The target was a DUF2513 domain-containing protein from Pseudomonas.

Target sequence: MERSPDLLASILHYCVTGTSDWTLNMSVSELYNNLSVDKQQEWPEYLVAGHVWLLADAGFIEVESNGSVIVRVTWNGYEYLDGVKKRKALLNNPFLAHG

Starting antibody Fv, numbered sequentially along each chain: VH: QVQLQESGPGLVKPSETLSLTCTVSGGSINDIDYIWGWIRQPPGKGLEWIGSINYEGSTNYNPSLKSRVTISVDTSKNQFSLKMNSMTAADTAVYYCARLSDYYDSSSGDKVAVFFDYWGQGTLVTVSS VL: QSALTQPPSVSGAPGQRVAISCTGSSANIGAANDVHWYQQLPRTAPKLLIYGTSRRASGVPDRFSGSQSGTSASLVITGLQPEDEADYFCQSLDYSLEARVFGTGTKVTVL

The predicted pose of the binder on its target:
Amino acid sequence: MERSPDLLASILHYCVTGTSDWTLNMSVSELYNNLSVDKQQEWPEYLVAGHVWLLADAGFIEVESNGSVIVRVTWNGYEYLDGVKKRKALLNNPFLAHG
Amino acid sequence: QVQLQESGPGLVKPSETLSLTCTVSGGSINDIDYIWGWIRQPPGKGLEWIGSINYEGSTNYNPSLKSRVTISVDTSKNQFSLKMNSMTAADTAVYYCARLSDYYDSSSGDKVAVFFDYWGQGTLVTVSS
Amino acid sequence: QSALTQPPSVSGAPGQRVAISCTGSSANIGAANDVHWYQQLPRTAPKLLIYGTSRRASGVPDRFSGSQSGTSASLVITGLQPEDEADYFCQSLDYSLEARVFGTGTKVTVL
Repeated sequence: MERSPDLLASILHYCVTGTSDWTLNMSVSELYNNLSVDKQQEWPEYLVAGHVWLLADAGFIEVESNGSVIVRVTWNGYEYLDGVKKRKALLNNPFLAHG
Repeated sequence: QVQLQESGPGLVKPSETLSLTCTVSGGSINDIDYIWGWIRQPPGKGLEWIGSINYEGSTNYNPSLKSRVTISVDTSKNQFSLKMNSMTAADTAVYYCARLSDYYDSSSGDKVAVFFDYWGQGTLVTVSS
Repeated sequence: QSALTQPPSVSGAPGQRVAISCTGSSANIGAANDVHWYQQLPRTAPKLLIYGTSRRASGVPDRFSGSQSGTSASLVITGLQPEDEADYFCQSLDYSLEARVFGTGTKVTVL
């Protein structure tokens, strides 16, 4: 099983945008069911669950209920996601860098 | 399968503002992986990129049109929109919304390509008094 | 004029090879930018054909191939089929215009 950086970023991004609170009560099943159809076709639920564990292991999220419930994104999780967002912004506007 | 559909008026009077909306289905406009763009094609002519917007609302506009273009996103409706001020007959065209995707060239860590992988069917906008 | 110039038309009989050039400059293709190609069938939206200069989009037959060298790119169609009759557009970045730019378009006619 290989890690997917795109899936790691997608989970973090959904966690950040899916609530107006600093704490979540989001099961892995709930996360998966809220992915768009195209993402569900690319990433089956067991792969999403595995990447939730990888994010928790890396200290990017906190989980409860034996890894089945996401309760917050950590500072390191925000820092990782911020780095991804910076790279994605340059894809939209490559003219901000030297041409 | 991701689908994009343009909607808006087909007729606009000179000097007025065009307003178009693109509705996305089968995918999410809040997707960190994708960029959403507008392109136009005058009848019988070539394609012109108008601008693009990402999931967080960052925009990039064609400098030739930037002074009169606004693109916005509404994540709650899974839509993004185009407003173009001061329309003239030269702006008569088919307007397309499209998704932009990226490809990373593994042979060089420095090269990322961005291209239009899904297009809406287009909507003709005629500027006429 | 246009940042990416294509011949207005090319033609071939079924089974023949046709090539479409996309001529740019040091500000676009020559700045090591990839070239993408789109097929537009009559009265339809453009469809992605080739991305990253030489990679075929899903479902595109292997008779379509792309390449680039210097400031130019080329789309080649081998084994030309009647359904290949369409307009073809190249696309790249242009750092001088600070825009995503499309070629002038080429109509392929199958004789």

Every statement about binding rests on predicted structures, and nothing was measured.

## Mutant 1

Heavy-chain N30Y, D33N and S106Y together were predicted to boost binding over the starting design. Y30 traded hydrogen bonds to target H13 and T17 for packing against H13, and Y106 reached target P5. N33 gave up salt bridges to target K39 and K88, but hydrogen-bonded to target S10 and the D6 backbone. Removing a negative charge beside D6 may have helped, although no substitution was tested alone. This mutant became the current lead.

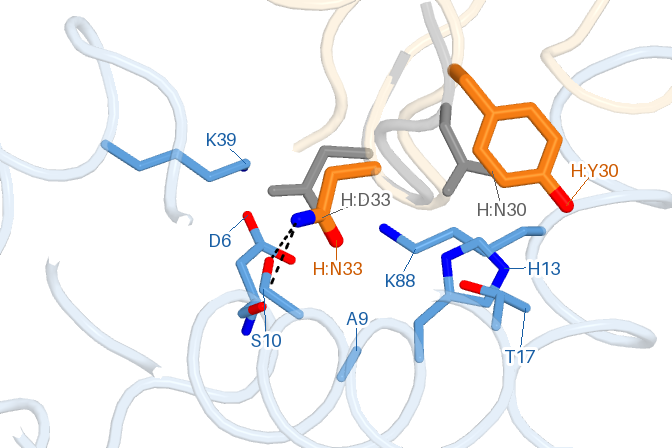
Heavy-chain D33N and N30Y near target D6, S10, H13 and T17, with old side chains gray, new ones orange and target residues blue. In every panel, a dashed line is a polar contact in that particular model; the text counts only contacts that most of the models share.

## Mutant 2

With heavy-chain I32H, predicted affinity fell sharply below that of the current lead. I32 had packed against target A9, H13 and V84, whereas the mutant could not be placed reliably. A polar ring probably suited this largely nonpolar patch poorly.

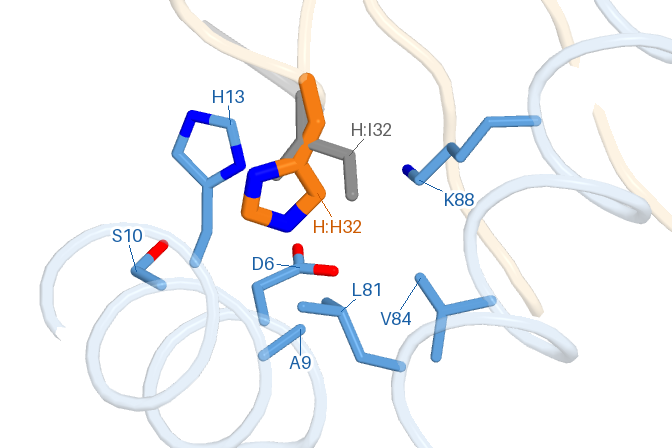
Heavy-chain I32H near target A9, H13 and V84.

## Mutant 3

Heavy-chain I32F with light-chain E98Q came out behind in the prediction. F32 kept the isoleucine's contacts and added target L81, K85 and K88, while Q98 still packed on target F95. However, the backbone hydrogen bond between heavy-chain G26 and target D38 disappeared, so the larger ring may have shifted the loop.

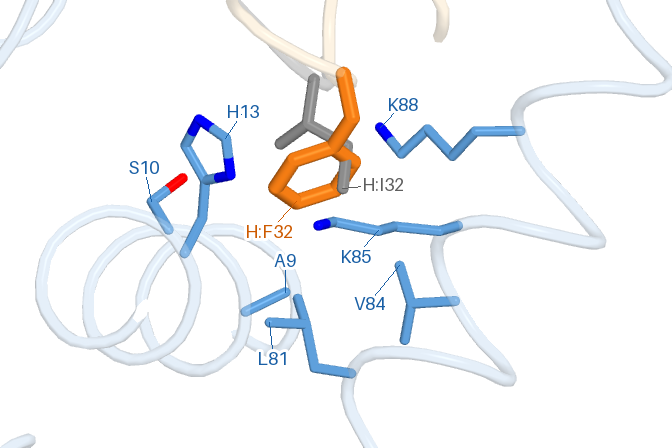
Heavy-chain I32F among target A9, H13, L81 and V84.

## Mutant 4

Heavy-chain G26R and S58P left predicted affinity essentially unchanged, and the current lead was retained. The positions kept their hydrogen bonds to target D38 and N92, respectively. Both bonds used the antibody's backbone, which may explain why these side chains were tolerated.

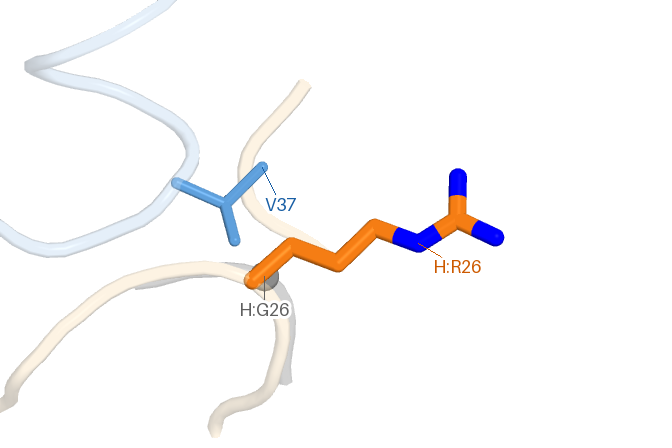
Heavy-chain G26R beside target V37.

## Mutant 5

Heavy-chain I32S was expected to be a much weaker binder. No dependable binding geometry emerged. Small, polar serine presumably could not replace the isoleucine's packing against target A9, H13 and V84.

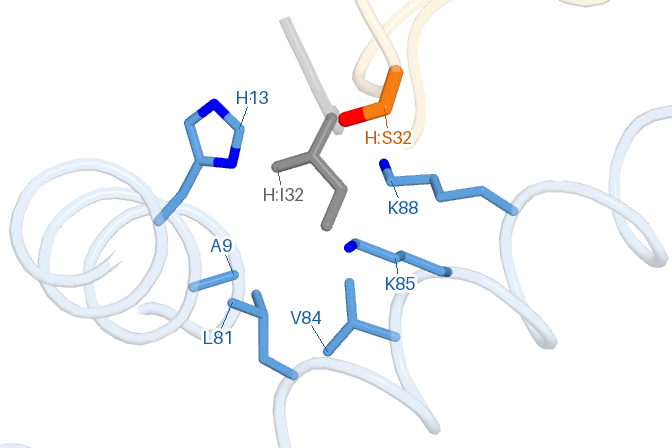
Heavy-chain I32S near target A9, H13 and V84.

## Mutant 6

Together, heavy-chain N33K and D102V were predicted to destabilize the complex greatly. K33 left target D6 and S10 for a salt bridge with target E42 and packing on W43. V102 still touched target L91 but could not keep the salt bridge to K88. Either loss could have outweighed the new contacts.

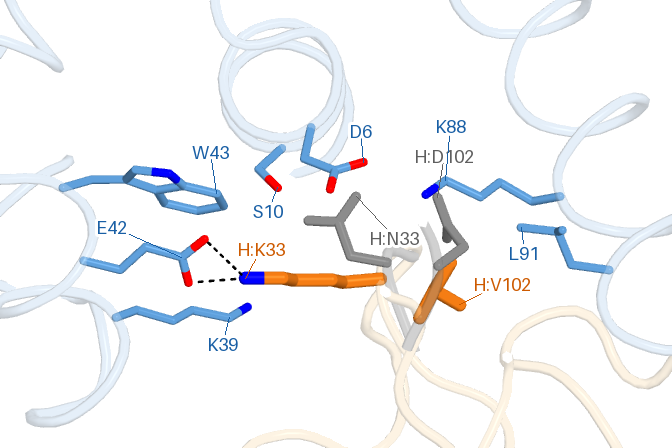
Heavy-chain N33K and D102V with target D6, S10, E42, W43, K88 and L91.

## Mutant 7

Predicted affinity fell with heavy-chain Y34W and light-chain Y95W. Position 34 only grazed the target before and after, while W95 added target P94 to existing contacts with F95 and H98. These contacts did not explain the decline.

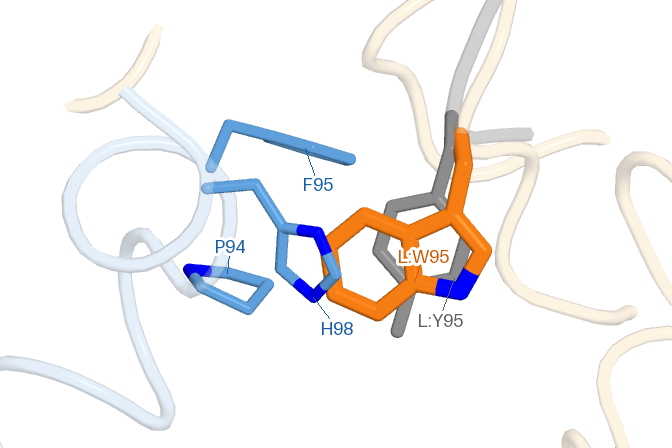
Light-chain Y95W beside target P94, F95 and H98.

## Mutant 8

Heavy-chain S28G with I32T came out far behind in the prediction. Position 28 remained marginal to the interface, but T32 kept only target H13, losing A9 and V84. Threonine is branched like isoleucine but smaller and more polar, so poorer packing was a plausible cause, though glycine may also have loosened the loop.

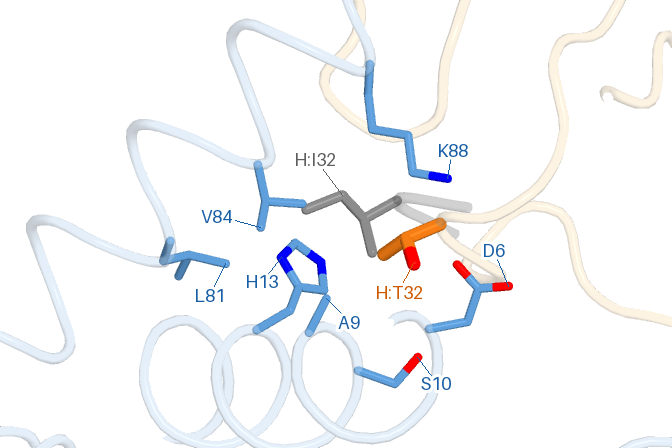
Heavy-chain I32T near target A9, H13 and V84.

## Mutant 9

Heavy-chain I35Y and N60I were predicted to stabilize the complex. Y35 packed on target N92 but no longer on L91, and I60 kept target N93 while losing its contacts with N92, including a hydrogen bond. Elsewhere, heavy-chain Y30 gained target T17 and heavy-chain I32 reached target L81, suggesting a better-seated CDR-H1 loop. The pair was carried forward into the current lead.

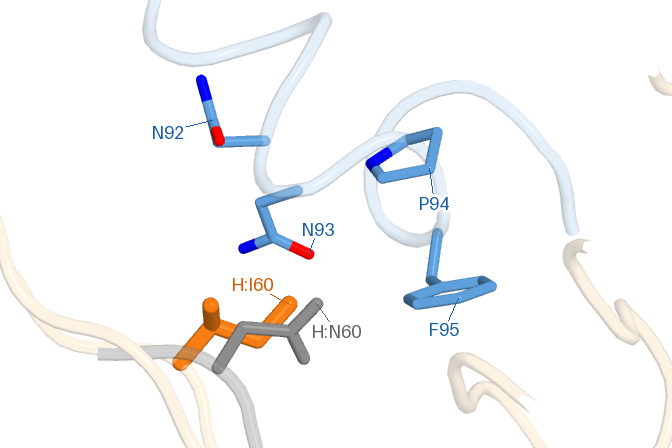
Heavy-chain N60I beside target N92, N93, P94 and F95.

## Mutant 10

Predicted affinity rose with heavy-chain I29V, which joined the current lead. Neither side chain touched the target consistently. Neighbouring Y30, however, gained packing on target Y14 and a backbone hydrogen bond to target H13, while heavy-chain Y55 lost its hydrogen bond to H13. The smaller valine probably acted indirectly, by adjusting the loop.

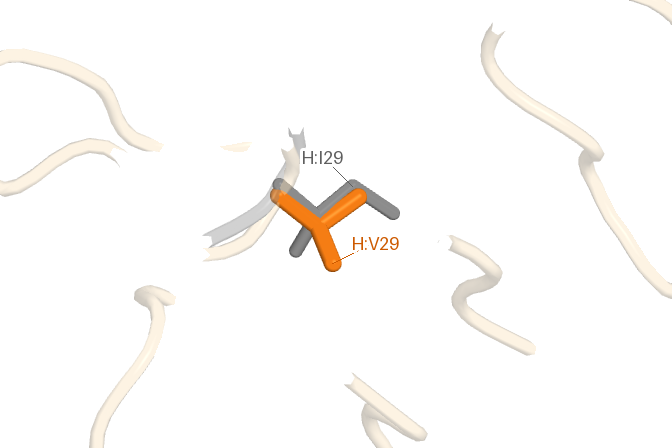
Heavy-chain I29V, with no target residue close enough to be drawn.

## Mutant 11

Heavy-chain Y35D was predicted to diminish binding severely. D35 still contacted target N92, but heavy-chain Y30 lost its hydrogen bonds to target H13 and T17 and its packing on Y14. A bulky, uncharged residue at position 35 may have been supporting the loop.

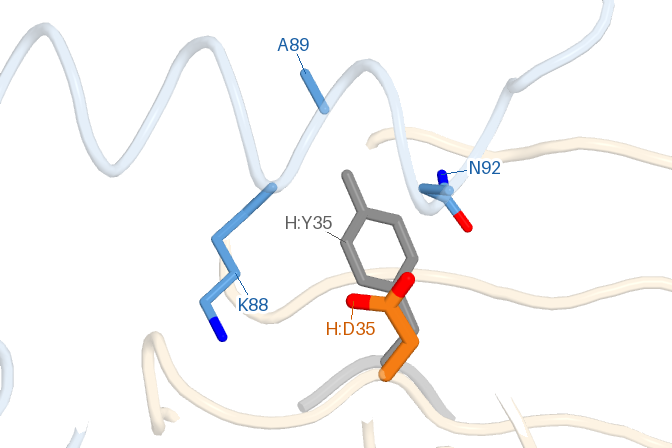
Heavy-chain Y35D near target K88, A89 and N92.

## Mutant 12

Heavy-chain K111D was expected to be a weaker binder. Unlike the lysine, which had no stable contact, D111 formed a salt bridge with target K88 and packed on L91. It also approached the like-charged target D6, and heavy-chain Y30 and I32 lost some packing. These costs apparently exceeded the gain.

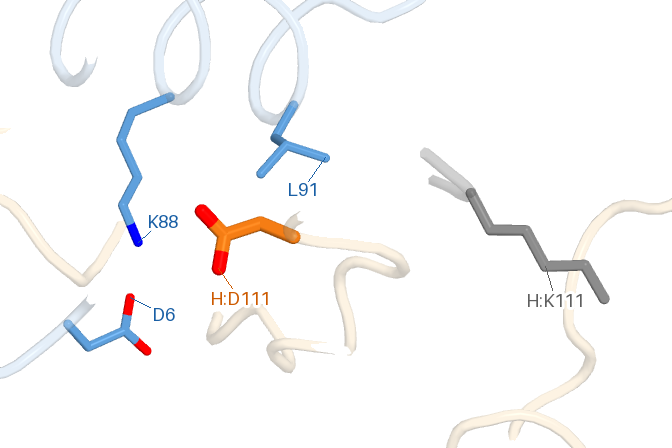
Heavy-chain K111D near target D6, K88 and L91, with the old binder laid onto the new pose.

## Mutant 13

The combination of heavy-chain Y34D and V114P with light-chain Y95F came out behind in the prediction. D34 lost the tyrosine's packing and hydrogen bond with target K39, and P114 kept target L91 but lost N92. Light-chain F95 still packed on target F95, making the heavy-chain substitutions the likelier causes.

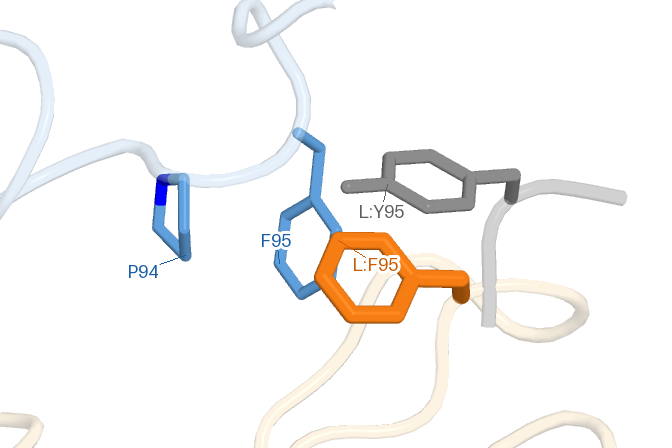
Light-chain Y95F beside target P94 and F95.

## Mutant 14

Predicted affinity fell steeply with heavy-chain K111R and V112L plus light-chain R100I. R111 stayed clear of the target, L112 moved from target L91 to R87, and I100 lost the arginine's hydrogen bond to the target N92 backbone. Heavy-chain Y30 also lost contacts, suggesting a disturbance across the interface.

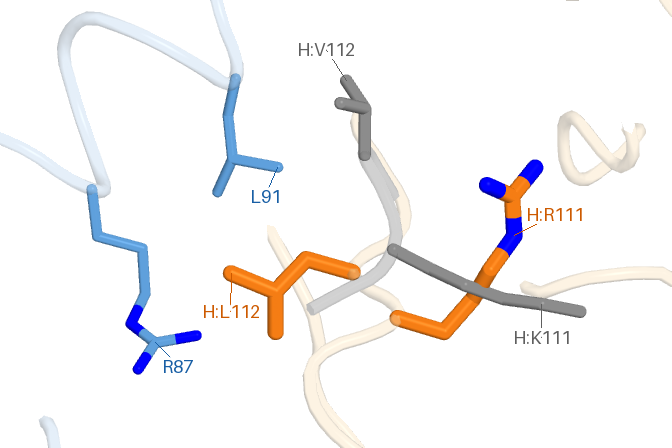
Heavy-chain V112L and K111R near target R87 and L91, with the old binder laid onto the new pose.

## Mutant 15

Heavy-chain G26E and D31I were predicted to destabilize the complex markedly. I31 packed on target K39, which the aspartate had only brushed, but E26 lost the backbone hydrogen bond to target D38. Since arginine had preserved that bond, charge repulsion seemed likelier than crowding, although D31I could also have contributed.

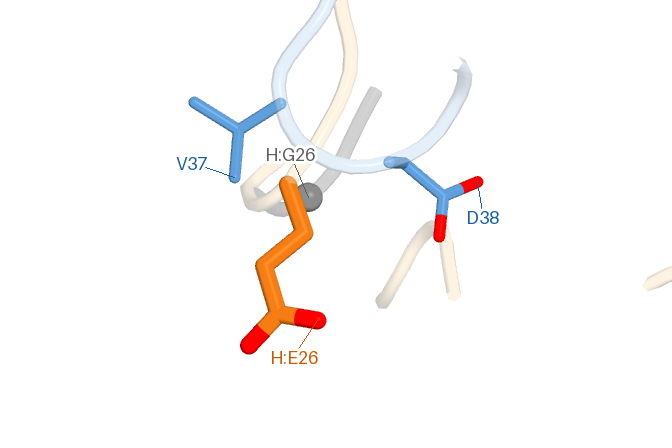
Heavy-chain G26E beside target V37 and D38.

## Mutant 16

Heavy-chain Y30N and N33Y with light-chain Y95F came out far behind in the prediction. N30 kept only its backbone hydrogen bond to target H13, losing packing on H13, Y14 and T17. Y33 spread over target D6, A9, S10 and K88, and light-chain F95 added target P94 and H98. These additions apparently could not offset losing the ring at position 30 and the packing of heavy-chain I32 on target L81 and K85.

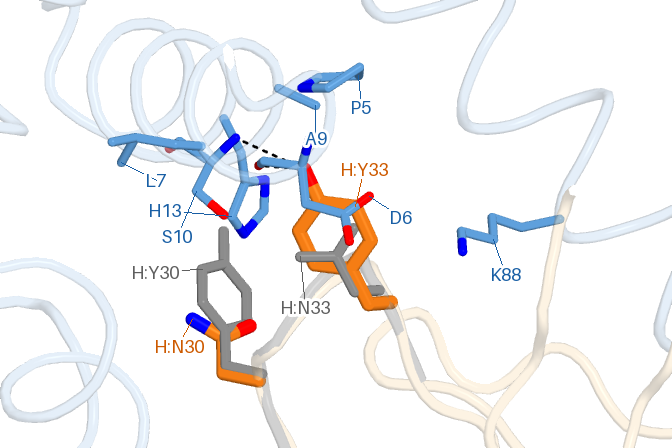
Heavy-chain N33Y and Y30N near target D6, A9, S10, H13 and K88.

## Mutant 17

Heavy-chain Y30F made no appreciable difference to predicted affinity, and the current lead was kept. F30 preserved the packing on target H13, Y14 and T17 and the backbone bond to H13, losing only the hydrogen bond to T17. The ring therefore seemed to matter more than the hydroxyl.

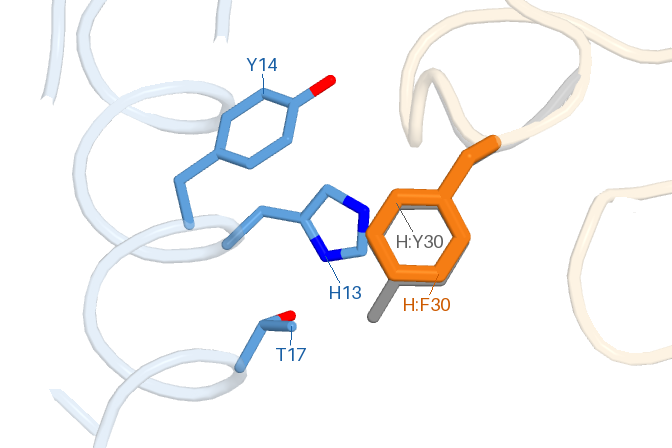
Heavy-chain Y30F against target H13, Y14 and T17.

## The final design and the target's preferences

Mutant 10 was the best overall, combining heavy-chain I29V, N30Y, D33N, I35Y, N60I and S106Y. It was expected to be a much stronger binder than the starting design, and its interface was modelled with confidence.

Final sequence: VH: QVQLQESGPGLVKPSETLSLTCTVSGGSVYDINYYWGWIRQPPGKGLEWIGSINYEGSTIYNPSLKSRVTISVDTSKNQFSLKMNSMTAADTAVYYCARLSDYYDYSSGDKVAVFFDYWGQGTLVTVSS VL: QSALTQPPSVSGAPGQRVAISCTGSSANIGAANDVHWYQQLPRTAPKLLIYGTSRRASGVPDRFSGSQSGTSASLVITGLQPEDEADYFCQSLDYSLEARVFGTGTKVTVL

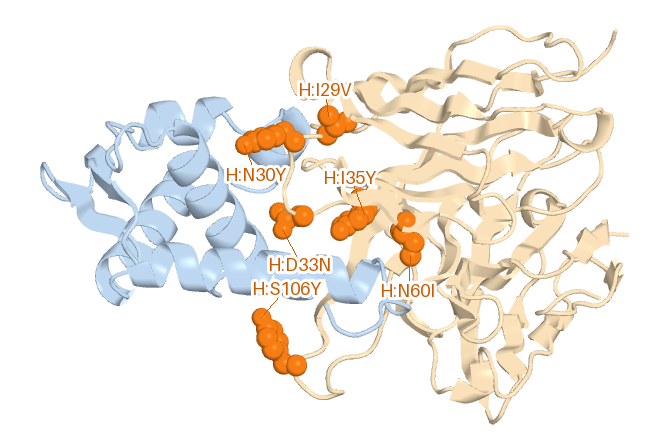
The whole final complex, with the target pale blue, the binder pale orange and side chains differing from the start as orange spheres.

The predictions favored a closely fitted CDR-H1 loop. In the heavy chain, this meant an aromatic ring at position 30 against target H13, Y14 and T17, isoleucine at 32 against target A9, H13, L81 and K85, and a small, neutral hydrogen-bonding residue at 33 beside target D6 and S10. Valine at 29 and tyrosine at 35 appeared to support that fit.

Around the loop, the favored design kept salt bridges from heavy-chain E56, R99 and D102 to target K85, D38 and K88, respectively. Heavy-chain V112 and V114 covered target L91, heavy-chain I60 and light-chain L93 and Y95 packed on target F95, and light-chain R100 bonded to the target N92 backbone.

The predictions disfavored polar residues at heavy-chain 32 and aspartate at heavy-chain 35. More tentatively, they disfavored larger side chains at heavy-chain 32 and 33 and added negative charge near target D6 or D38. New contacts generally did not pay when heavy-chain Y30 or I32 lost packing.